Interviewer: The target is a bacterial DUF1492 domain-containing protein: MNAKTYLRQVEVLDHRIDSKIAILGNLKEMATKTTSVMSDVVVCRTRNNHSMEDVIVKIVDMQEQINRDIDRLVDLKREIMERIQAVPDQRLQSILELHYICGKTWEDIAAELGCTTSNVFKMHARALQEIEVPDFIENFQ

The starting minibinder is: MSEKAREAAEFMVSRAEEVNGEEVSEDVRRKLFRNIVRGEDPEDVAWMFLEAAGLDDNEDVDAIAEELVEGLERILERQ

Co-folded model of the target and the binder:
């Protein structure tokens, strides 16, 4: 497995979780509007109780997916942090943590560490050579 | 500048494709061209390109970076 592919698993899973949270918010908004229409004694244009029940089922399903993805994210971050901490140089550790765990851009990392973006990229390339990665692709959804 | 930027981008892409044996994606090509046109520092341009092209895993990345910076500077300074 390529070191960058291994490390990028965090950002991929983070983006998936963010997307699901946004979808969950949309589903909850749909349920709130449907409930409000029904409670105002205004005739509901959707007369099928399965429509509201379907939205509620989707809310529960999405919540469970998010919870599973968060659990996987916690486990993944723990594993990757352990491998990062095995890298001897603390500056190389900081670069890997700030980018892959904290999600900072290369420019933000350079500003935070007080060095040029090219120096950040050079240290990143060195860190990739030093970090140990698993021999096979992690099972990831 | 546009002609020089295109020449510099083609030089860097050609070298990366020689090293990797794979074509550089269109997104990476556009990002490279944009950074050159903006007048970004040649060393920043080279290292940003190496990261985007996946060459930063290469054991010889420092030597490749030096070659890219020297070529980029030479092409842009021929005015």
């Amino acid at each position: 497995m390529n070191a960058k592919t291994y490390l990028r698993q965090v950002e991929v899973l983070d983006h998936r979780i963010d997307s699901k949270i946004a979808i969950l918010g949309n589903l909850k908004e749909m349920a709130t509007k449907t409930t409000s229409v029904m409670s105002d004694v205004v005739v509901c244009r959707t007369r099928n109780n399965h429509s509201m029940e379907d939205v509620i089922v989707k809310i529960v399903d999405m919540q469970e997916q998010i919870n599973r993805d968060i659990d996987r994210l916690v486990d993944l971050k723990r594993e990757i942090m352990e491998r990062i901490q095995a890298v001897p140089d603390q500056r190389l550790q900081s670069i890997l943590e700030l980018h892959y765990i904290c999600g900072k851009t290369w420019e933000d990392i350079a500003a935070e560490l007080g060095c040029t973006t090219s120096n950040v990229f050079k240290m990143h390339a060195r860190a990739l050579q030093e970090i140990e990665v698993p021999d096979f692709i992690e099972n990831f959804q | 500048m546009s002609e020089k930027a295109r020449e510099a981008a083609e030089f860097m892409v050609s070298r990366a494709e020689e090293v990797n044996g794979e074509e550089v994606s269109e997104d990476v090509r556009r990002k490279l061209f944009r950074n050159i046109v903006r007048g970004e520092d040649p060393e920043d341009v080279a290292w940003m390109f190496l990261e985007a092209a996946g060459l930063d895993d290469n054991e010889d990345v420092d030597a490749i970076a030096e070659e890219l910076v020297e070529g980029l500077e030479r092409i842009l300074e021929r005015q």

Designer: All the structures and outcomes here come from computation, and none has been checked by experiment.

Interviewer: With D44->L, would the binder be expected to hold the target more firmly?

Designer: Yes, far more firmly. In the binder's third helix, D44 hydrogen-bonds to the target's S118, whereas leucine rests against the target's T117 and F121. Covering that aromatic ring probably pays better than keeping a charge there. The binder's D57 also gains a backbone hydrogen bond to the target's Q129. This variant becomes the reference.

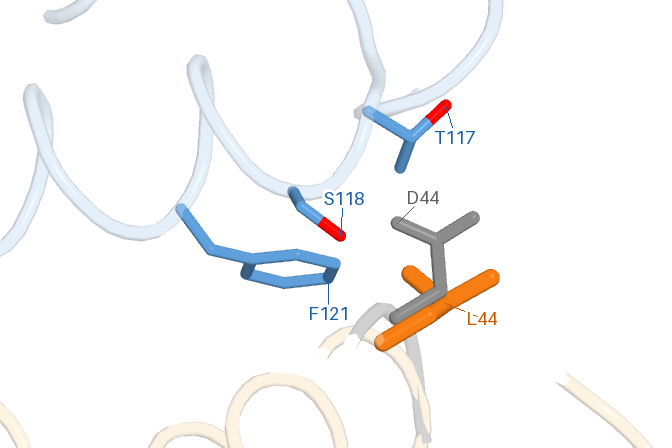
D44->L beside the target's T117, S118 and F121, with the old side chain gray, the new one orange and target residues blue. Here and below, any dashes link polar atoms that lie close in one sampled model; a bond that most other predictions lack is treated as absent in the text.

Interviewer: True or false: D57->N and the reference bind about equally in the model.

Designer: True. This binder loop residue trades contact with the target's L128 for N2, keeping its backbone bond to Q129, while the binder's D56 picks up L128. The charge seems dispensable, but the reference stays.

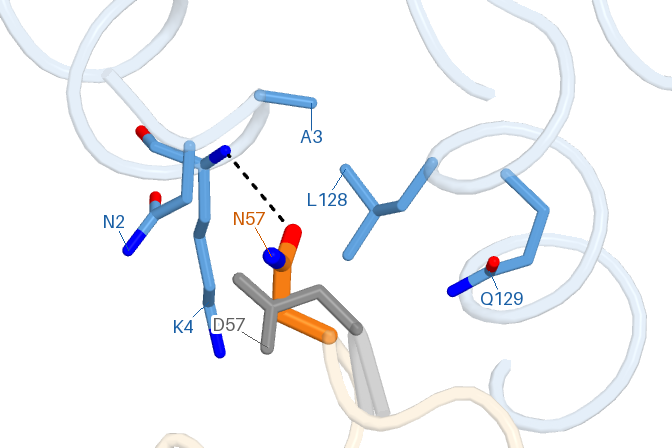
D57->N near the target's N2, L128 and Q129.

Interviewer: Does L44->T help or hurt predicted binding?

Designer: It hurts. Threonine only grazes the target's S118, and the binder's D57 loses its bond to Q129. The shorter, more polar side chain seems unable to cover T117 and F121 as leucine does.

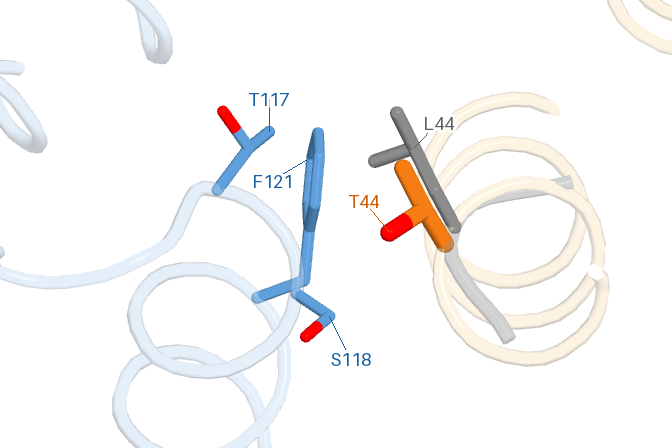
L44->T with the target's T117, S118 and F121.

Interviewer: Would L44->E give a firmer predicted hold?

Designer: No, a far weaker one. Glutamate touches and hydrogen-bonds to the target's T117 and S118, but leaves F121, and the binder's E51 loses a salt bridge to the target's R8. As with the original aspartate, polar bonds appear a poor substitute for nonpolar contact here.

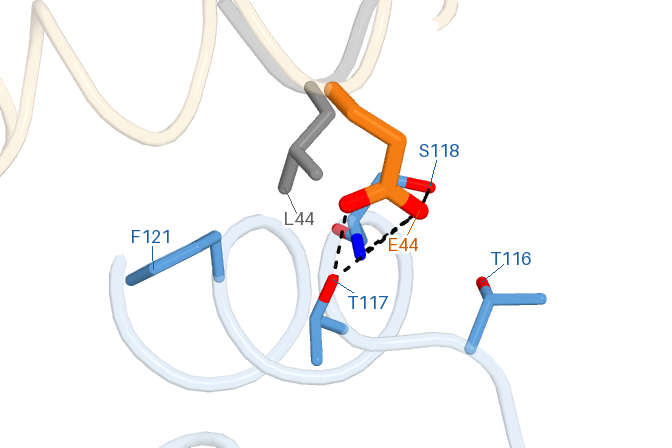
L44->E with the target's T117, S118 and F121.

Interviewer: Suppose I claim that E51->K leaves predicted binding about the same.

Designer: False; it is far worse. E51, in the binder's third helix, forms salt bridges with the target's K4 and R8, makes a backbone hydrogen bond with K4, and lies against W106 and F121. With lysine, the model cannot place the binder reliably, plausibly because a positive charge now faces two others.

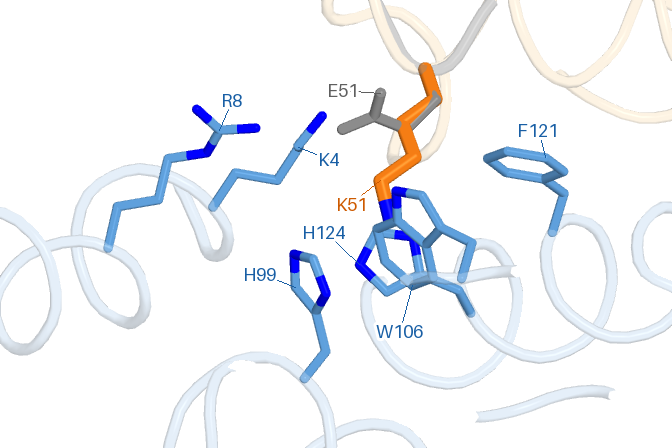
E51->K overlaid on the reference pose, near the target's K4, R8, W106 and F121.

Interviewer: Is E59->P predicted to help or hurt?

Designer: Neither. Glutamate and proline both just brush the target's Q129 from a binder loop. This peripheral spot apparently tolerates losing a charge and stiffening the backbone. The reference is unchanged.

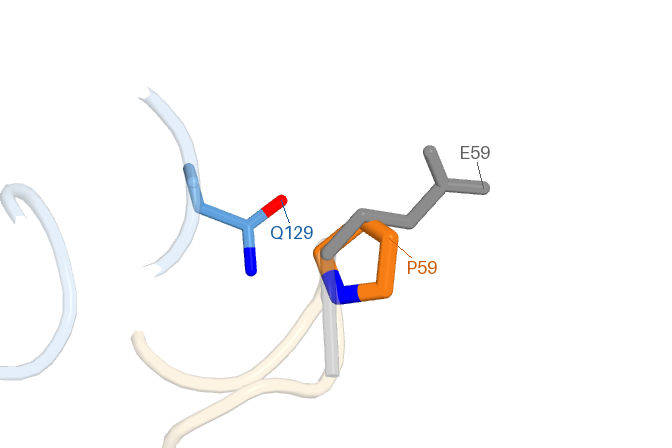
E59->P beside the target's Q129.

Interviewer: Would P42->L tighten the modelled grip?

Designer: No, it stays about as firm. Neither residue makes lasting contact with the target from this spot in the binder's third helix, so leucine presumably has nothing to cover. Proline stays.

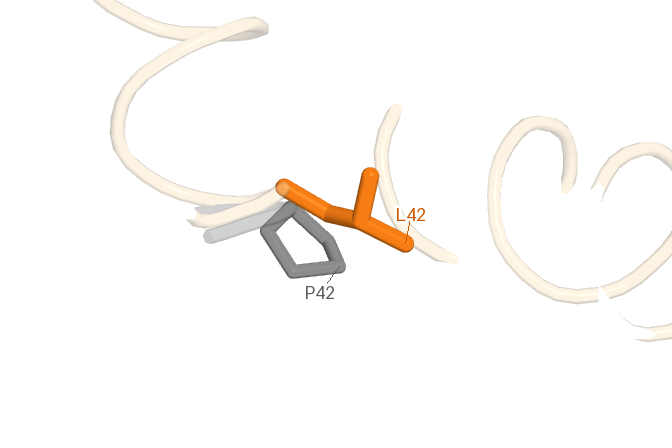
P42->L, with no target residue close enough to draw.

Interviewer: True or false: E43->S is expected to match the reference.

Designer: False; it does far worse. E43, in the binder's third helix, lies along the target's K122 and forms a salt bridge with it. Serine has neither the length nor the charge, which may be why no dependable binding arrangement emerges.

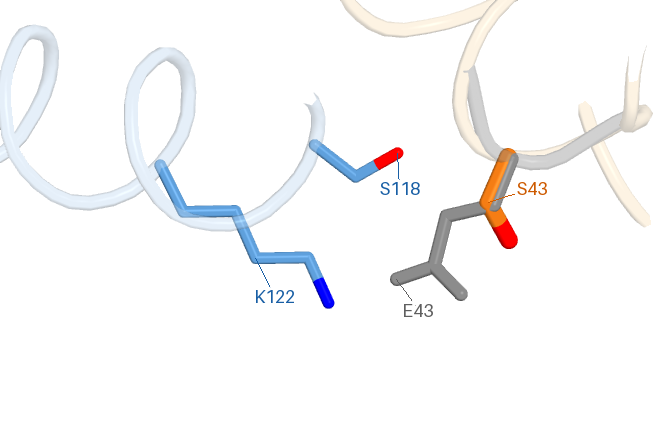
E43->S overlaid on the reference pose, near the target's S118 and K122.

Interviewer: Does E43->N help or hurt in the prediction?

Designer: It hurts greatly, leaving the binder's placement uncertain. Asparagine can hydrogen-bond, but it is neutral and shorter than glutamate. Polarity alone seems insufficient opposite the target's K122.

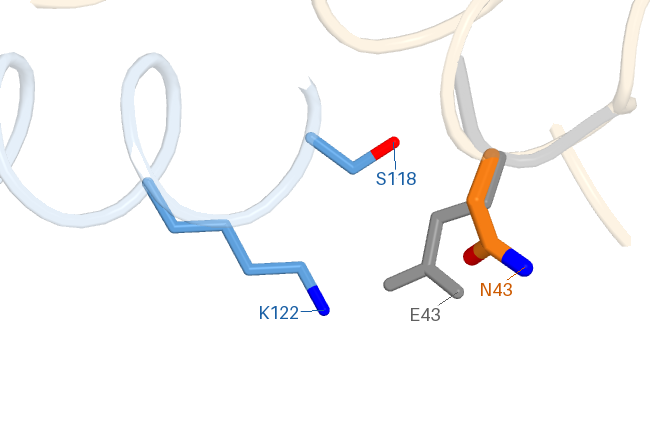
E43->N overlaid on the reference pose, near the target's S118 and K122.

Interviewer: Would the binder be expected to hold on better with M48->L?

Designer: No, far less well. From the binder's third helix, both residues press against the target's F121, so that contact alone doesn't explain the drop. The binder's E51 does lose its salt bridge to R8. Perhaps branched leucine seats the helix differently from flexible methionine.

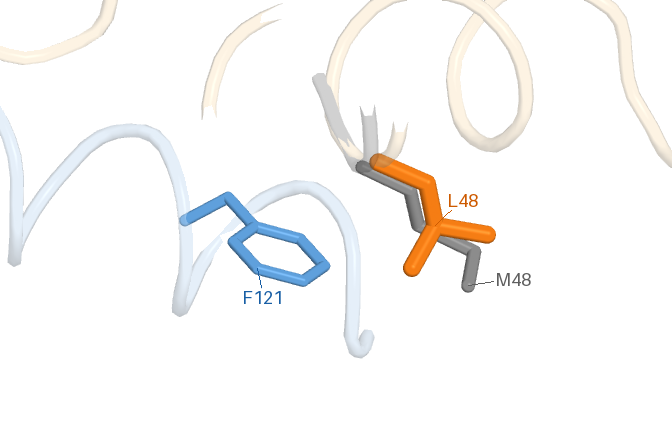
M48->L against the target's F121.

Interviewer: My claim is that L44->A makes little difference to predicted binding.

Designer: False; binding is modelled as far worse. Alanine gives up the target's T117 and F121 and scarcely reaches S118, while the binder's D57 loses its bond to Q129. A nonpolar side chain apparently needs enough bulk too.

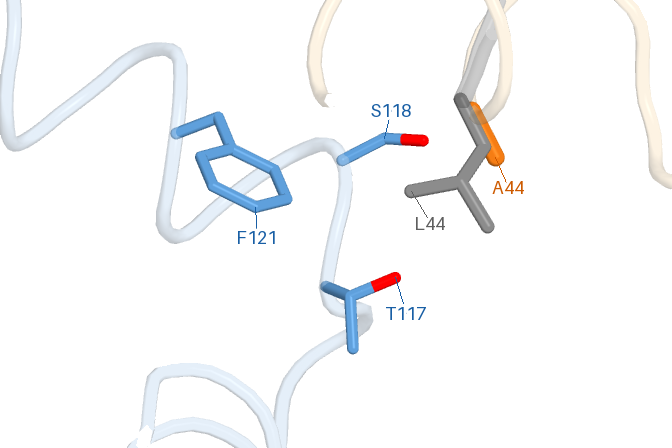
L44->A with the target's T117, S118 and F121.

Interviewer: Should we expect D56->S to help or hurt?

Designer: To hurt badly. From a binder loop, D56 nestles against the target's K4, forms a salt bridge with it and hydrogen-bonds to H124. With serine, the model finds no convincing complex. A hydroxyl probably cannot replace a carboxylate serving both partners.

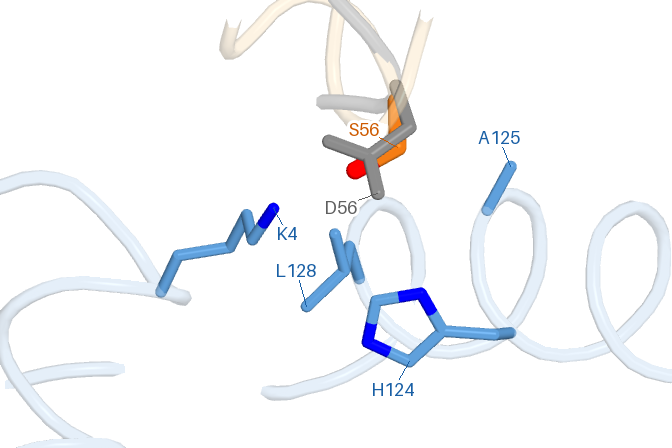
D56->S overlaid on the reference pose, near the target's K4 and H124.

Interviewer: Would D56->F strengthen the predicted hold?

Designer: No, it weakens it greatly, and the binder's position becomes unclear. Phenylalanine offers nonpolar surface, but can make neither aspartate's salt bridge to the target's K4 nor its hydrogen bond to H124, a likely reason for the loss.

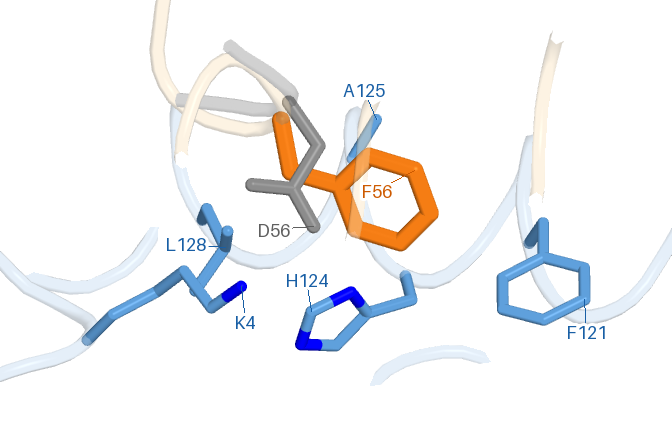
D56->F overlaid on the reference pose, near the target's K4, H124 and L128.

Interviewer: True or false: E43->P binds about as well as the reference in the model.

Designer: False; it is far worse, with no trustworthy placement. Proline may disturb the helix, but serine and asparagine fare similarly, so losing glutamate's pairing with the target's K122 is the simpler explanation.

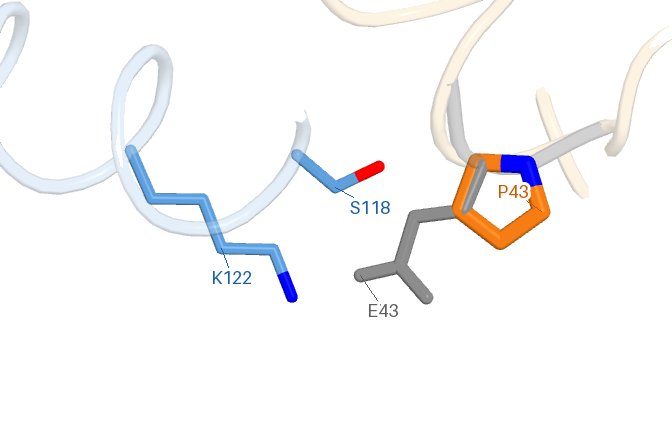
E43->P overlaid on the reference pose, near the target's S118 and K122.

Interviewer: Does L44->M help or hurt computed binding?

Designer: It hurts. Methionine only skims the target's T117 and S118 and misses F121, and the binder's W47 loses contact with the target's A125. Since methionine is also sizable and nonpolar, leucine's shape seems to matter.

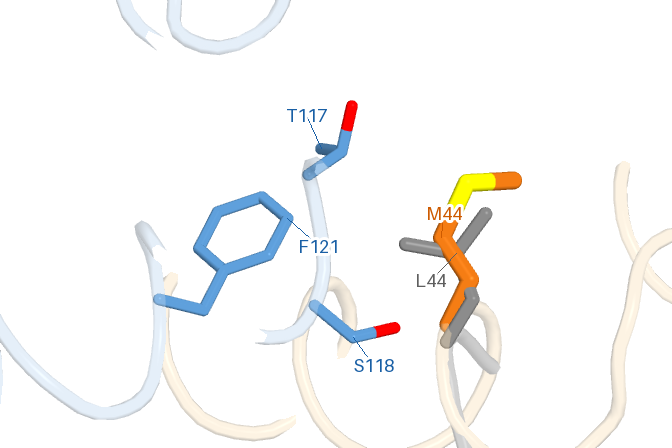
L44->M with the target's T117, S118 and F121.

Interviewer: With E51->M, is the binder predicted to hold more firmly?

Designer: No, far less firmly, and the model settles on no reliable arrangement. Methionine could in principle cover the target's W106 and F121, but cannot form salt bridges with K4 and R8. That suggests the acid itself matters, beyond avoiding repulsion.

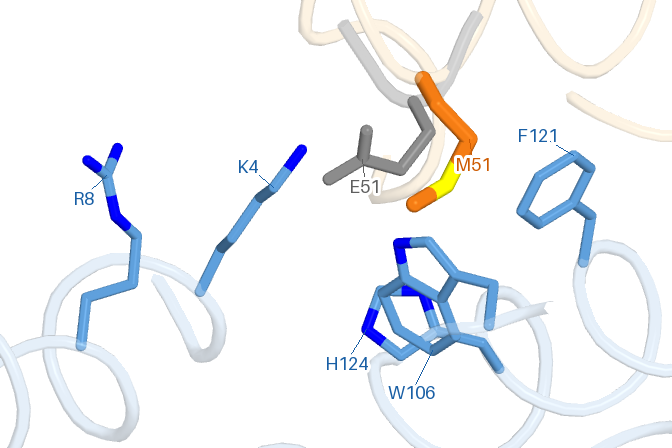
E51->M among the target's K4, R8, W106 and F121.

Interviewer: Say I claim that D56->W ties with the reference in predicted binding.

Designer: False; it falls far behind, and how it would sit is uncertain. Tryptophan may crowd the site, but small serine also does badly. All three replacements remove the negative charge beside the target's K4 and H124, the likelier common cause.

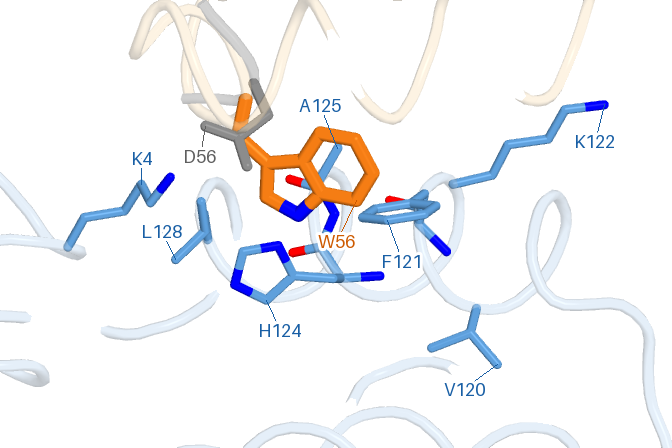
D56->W overlaid on the reference pose, near the target's K4, F121 and H124.

Interviewer: Is E51->V expected to help or hurt?

Designer: It hurts greatly, giving no credible bound structure. Valine is short and less suited to helices, but like lysine and methionine, it probably suffers mainly from leaving the target's K4 and R8 without glutamate's charge.

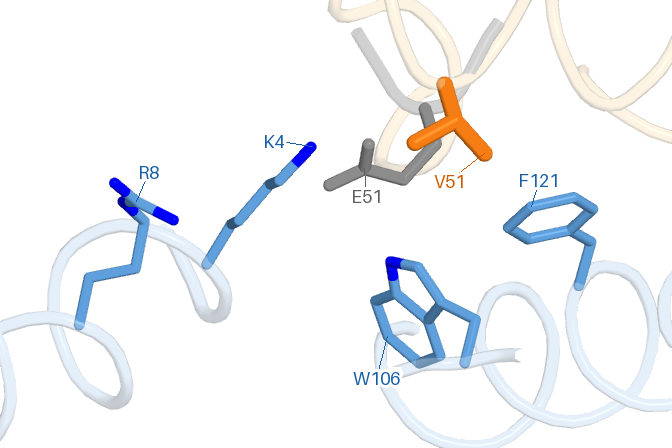
E51->V among the target's K4, R8, W106 and F121.

Interviewer: Would G54->D give a firmer hold in the model?

Designer: Yes, firmer. Glycine in this binder loop has no sustained target contact, whereas aspartate forms salt bridges with the target's K4 and R8. That positive patch seems to welcome another acid alongside the binder's E51 and D56. This variant becomes the reference.

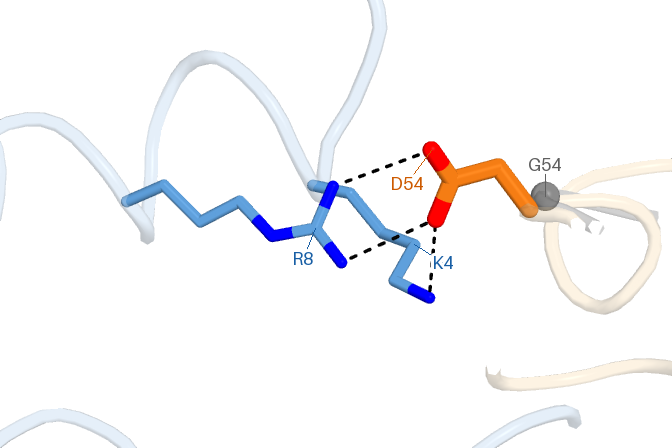
G54->D with the target's K4 and R8.

Interviewer: Which design is best overall?

Designer: The one carrying D44->L and G54->D. It is predicted to bind far better than the starting design, with a confidently modelled interface. Its sequence is: MSEKAREAAEFMVSRAEEVNGEEVSEDVRRKLFRNIVRGEDPELVAWMFLEAADLDDNEDVDAIAEELVEGLERILERQ

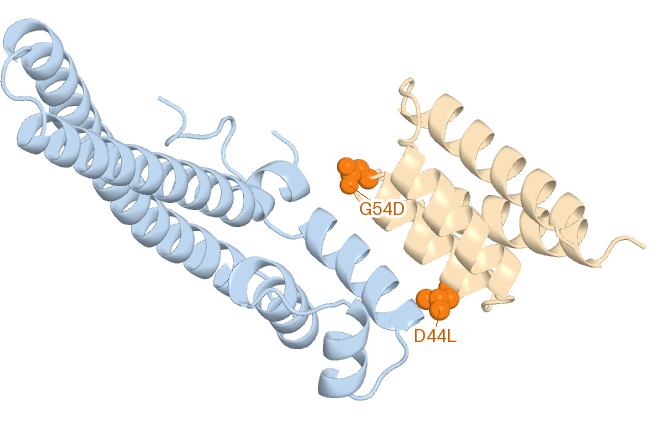
The whole final complex, with the target pale blue, the binder pale orange and the side chains that differ from the start as orange spheres.

Interviewer: What does this target want from a binder?

Designer: The predictions favor a well-fitted nonpolar center flanked by acids. The binder's L44, W47 and M48 gather around the target's F121. Leucine does best of the residues tried at 44, and methionine beats leucine at 48. W47 also contacts the target's K122 and A125, though no variant tests it.

On one flank, the binder's E43 pairs with the target's K122. On the other, the binder's E51 and D54 pair with K4 and R8, and its D56 engages K4 and H124. Binder positions 42, 57 and 59 each tolerate the one mutation tried, without gain.

The predictions argue against removing the negative charge at 43, 51 or 56, against small or acidic side chains at 44, and against assuming that one nonpolar residue can stand in for another beside the target's F121.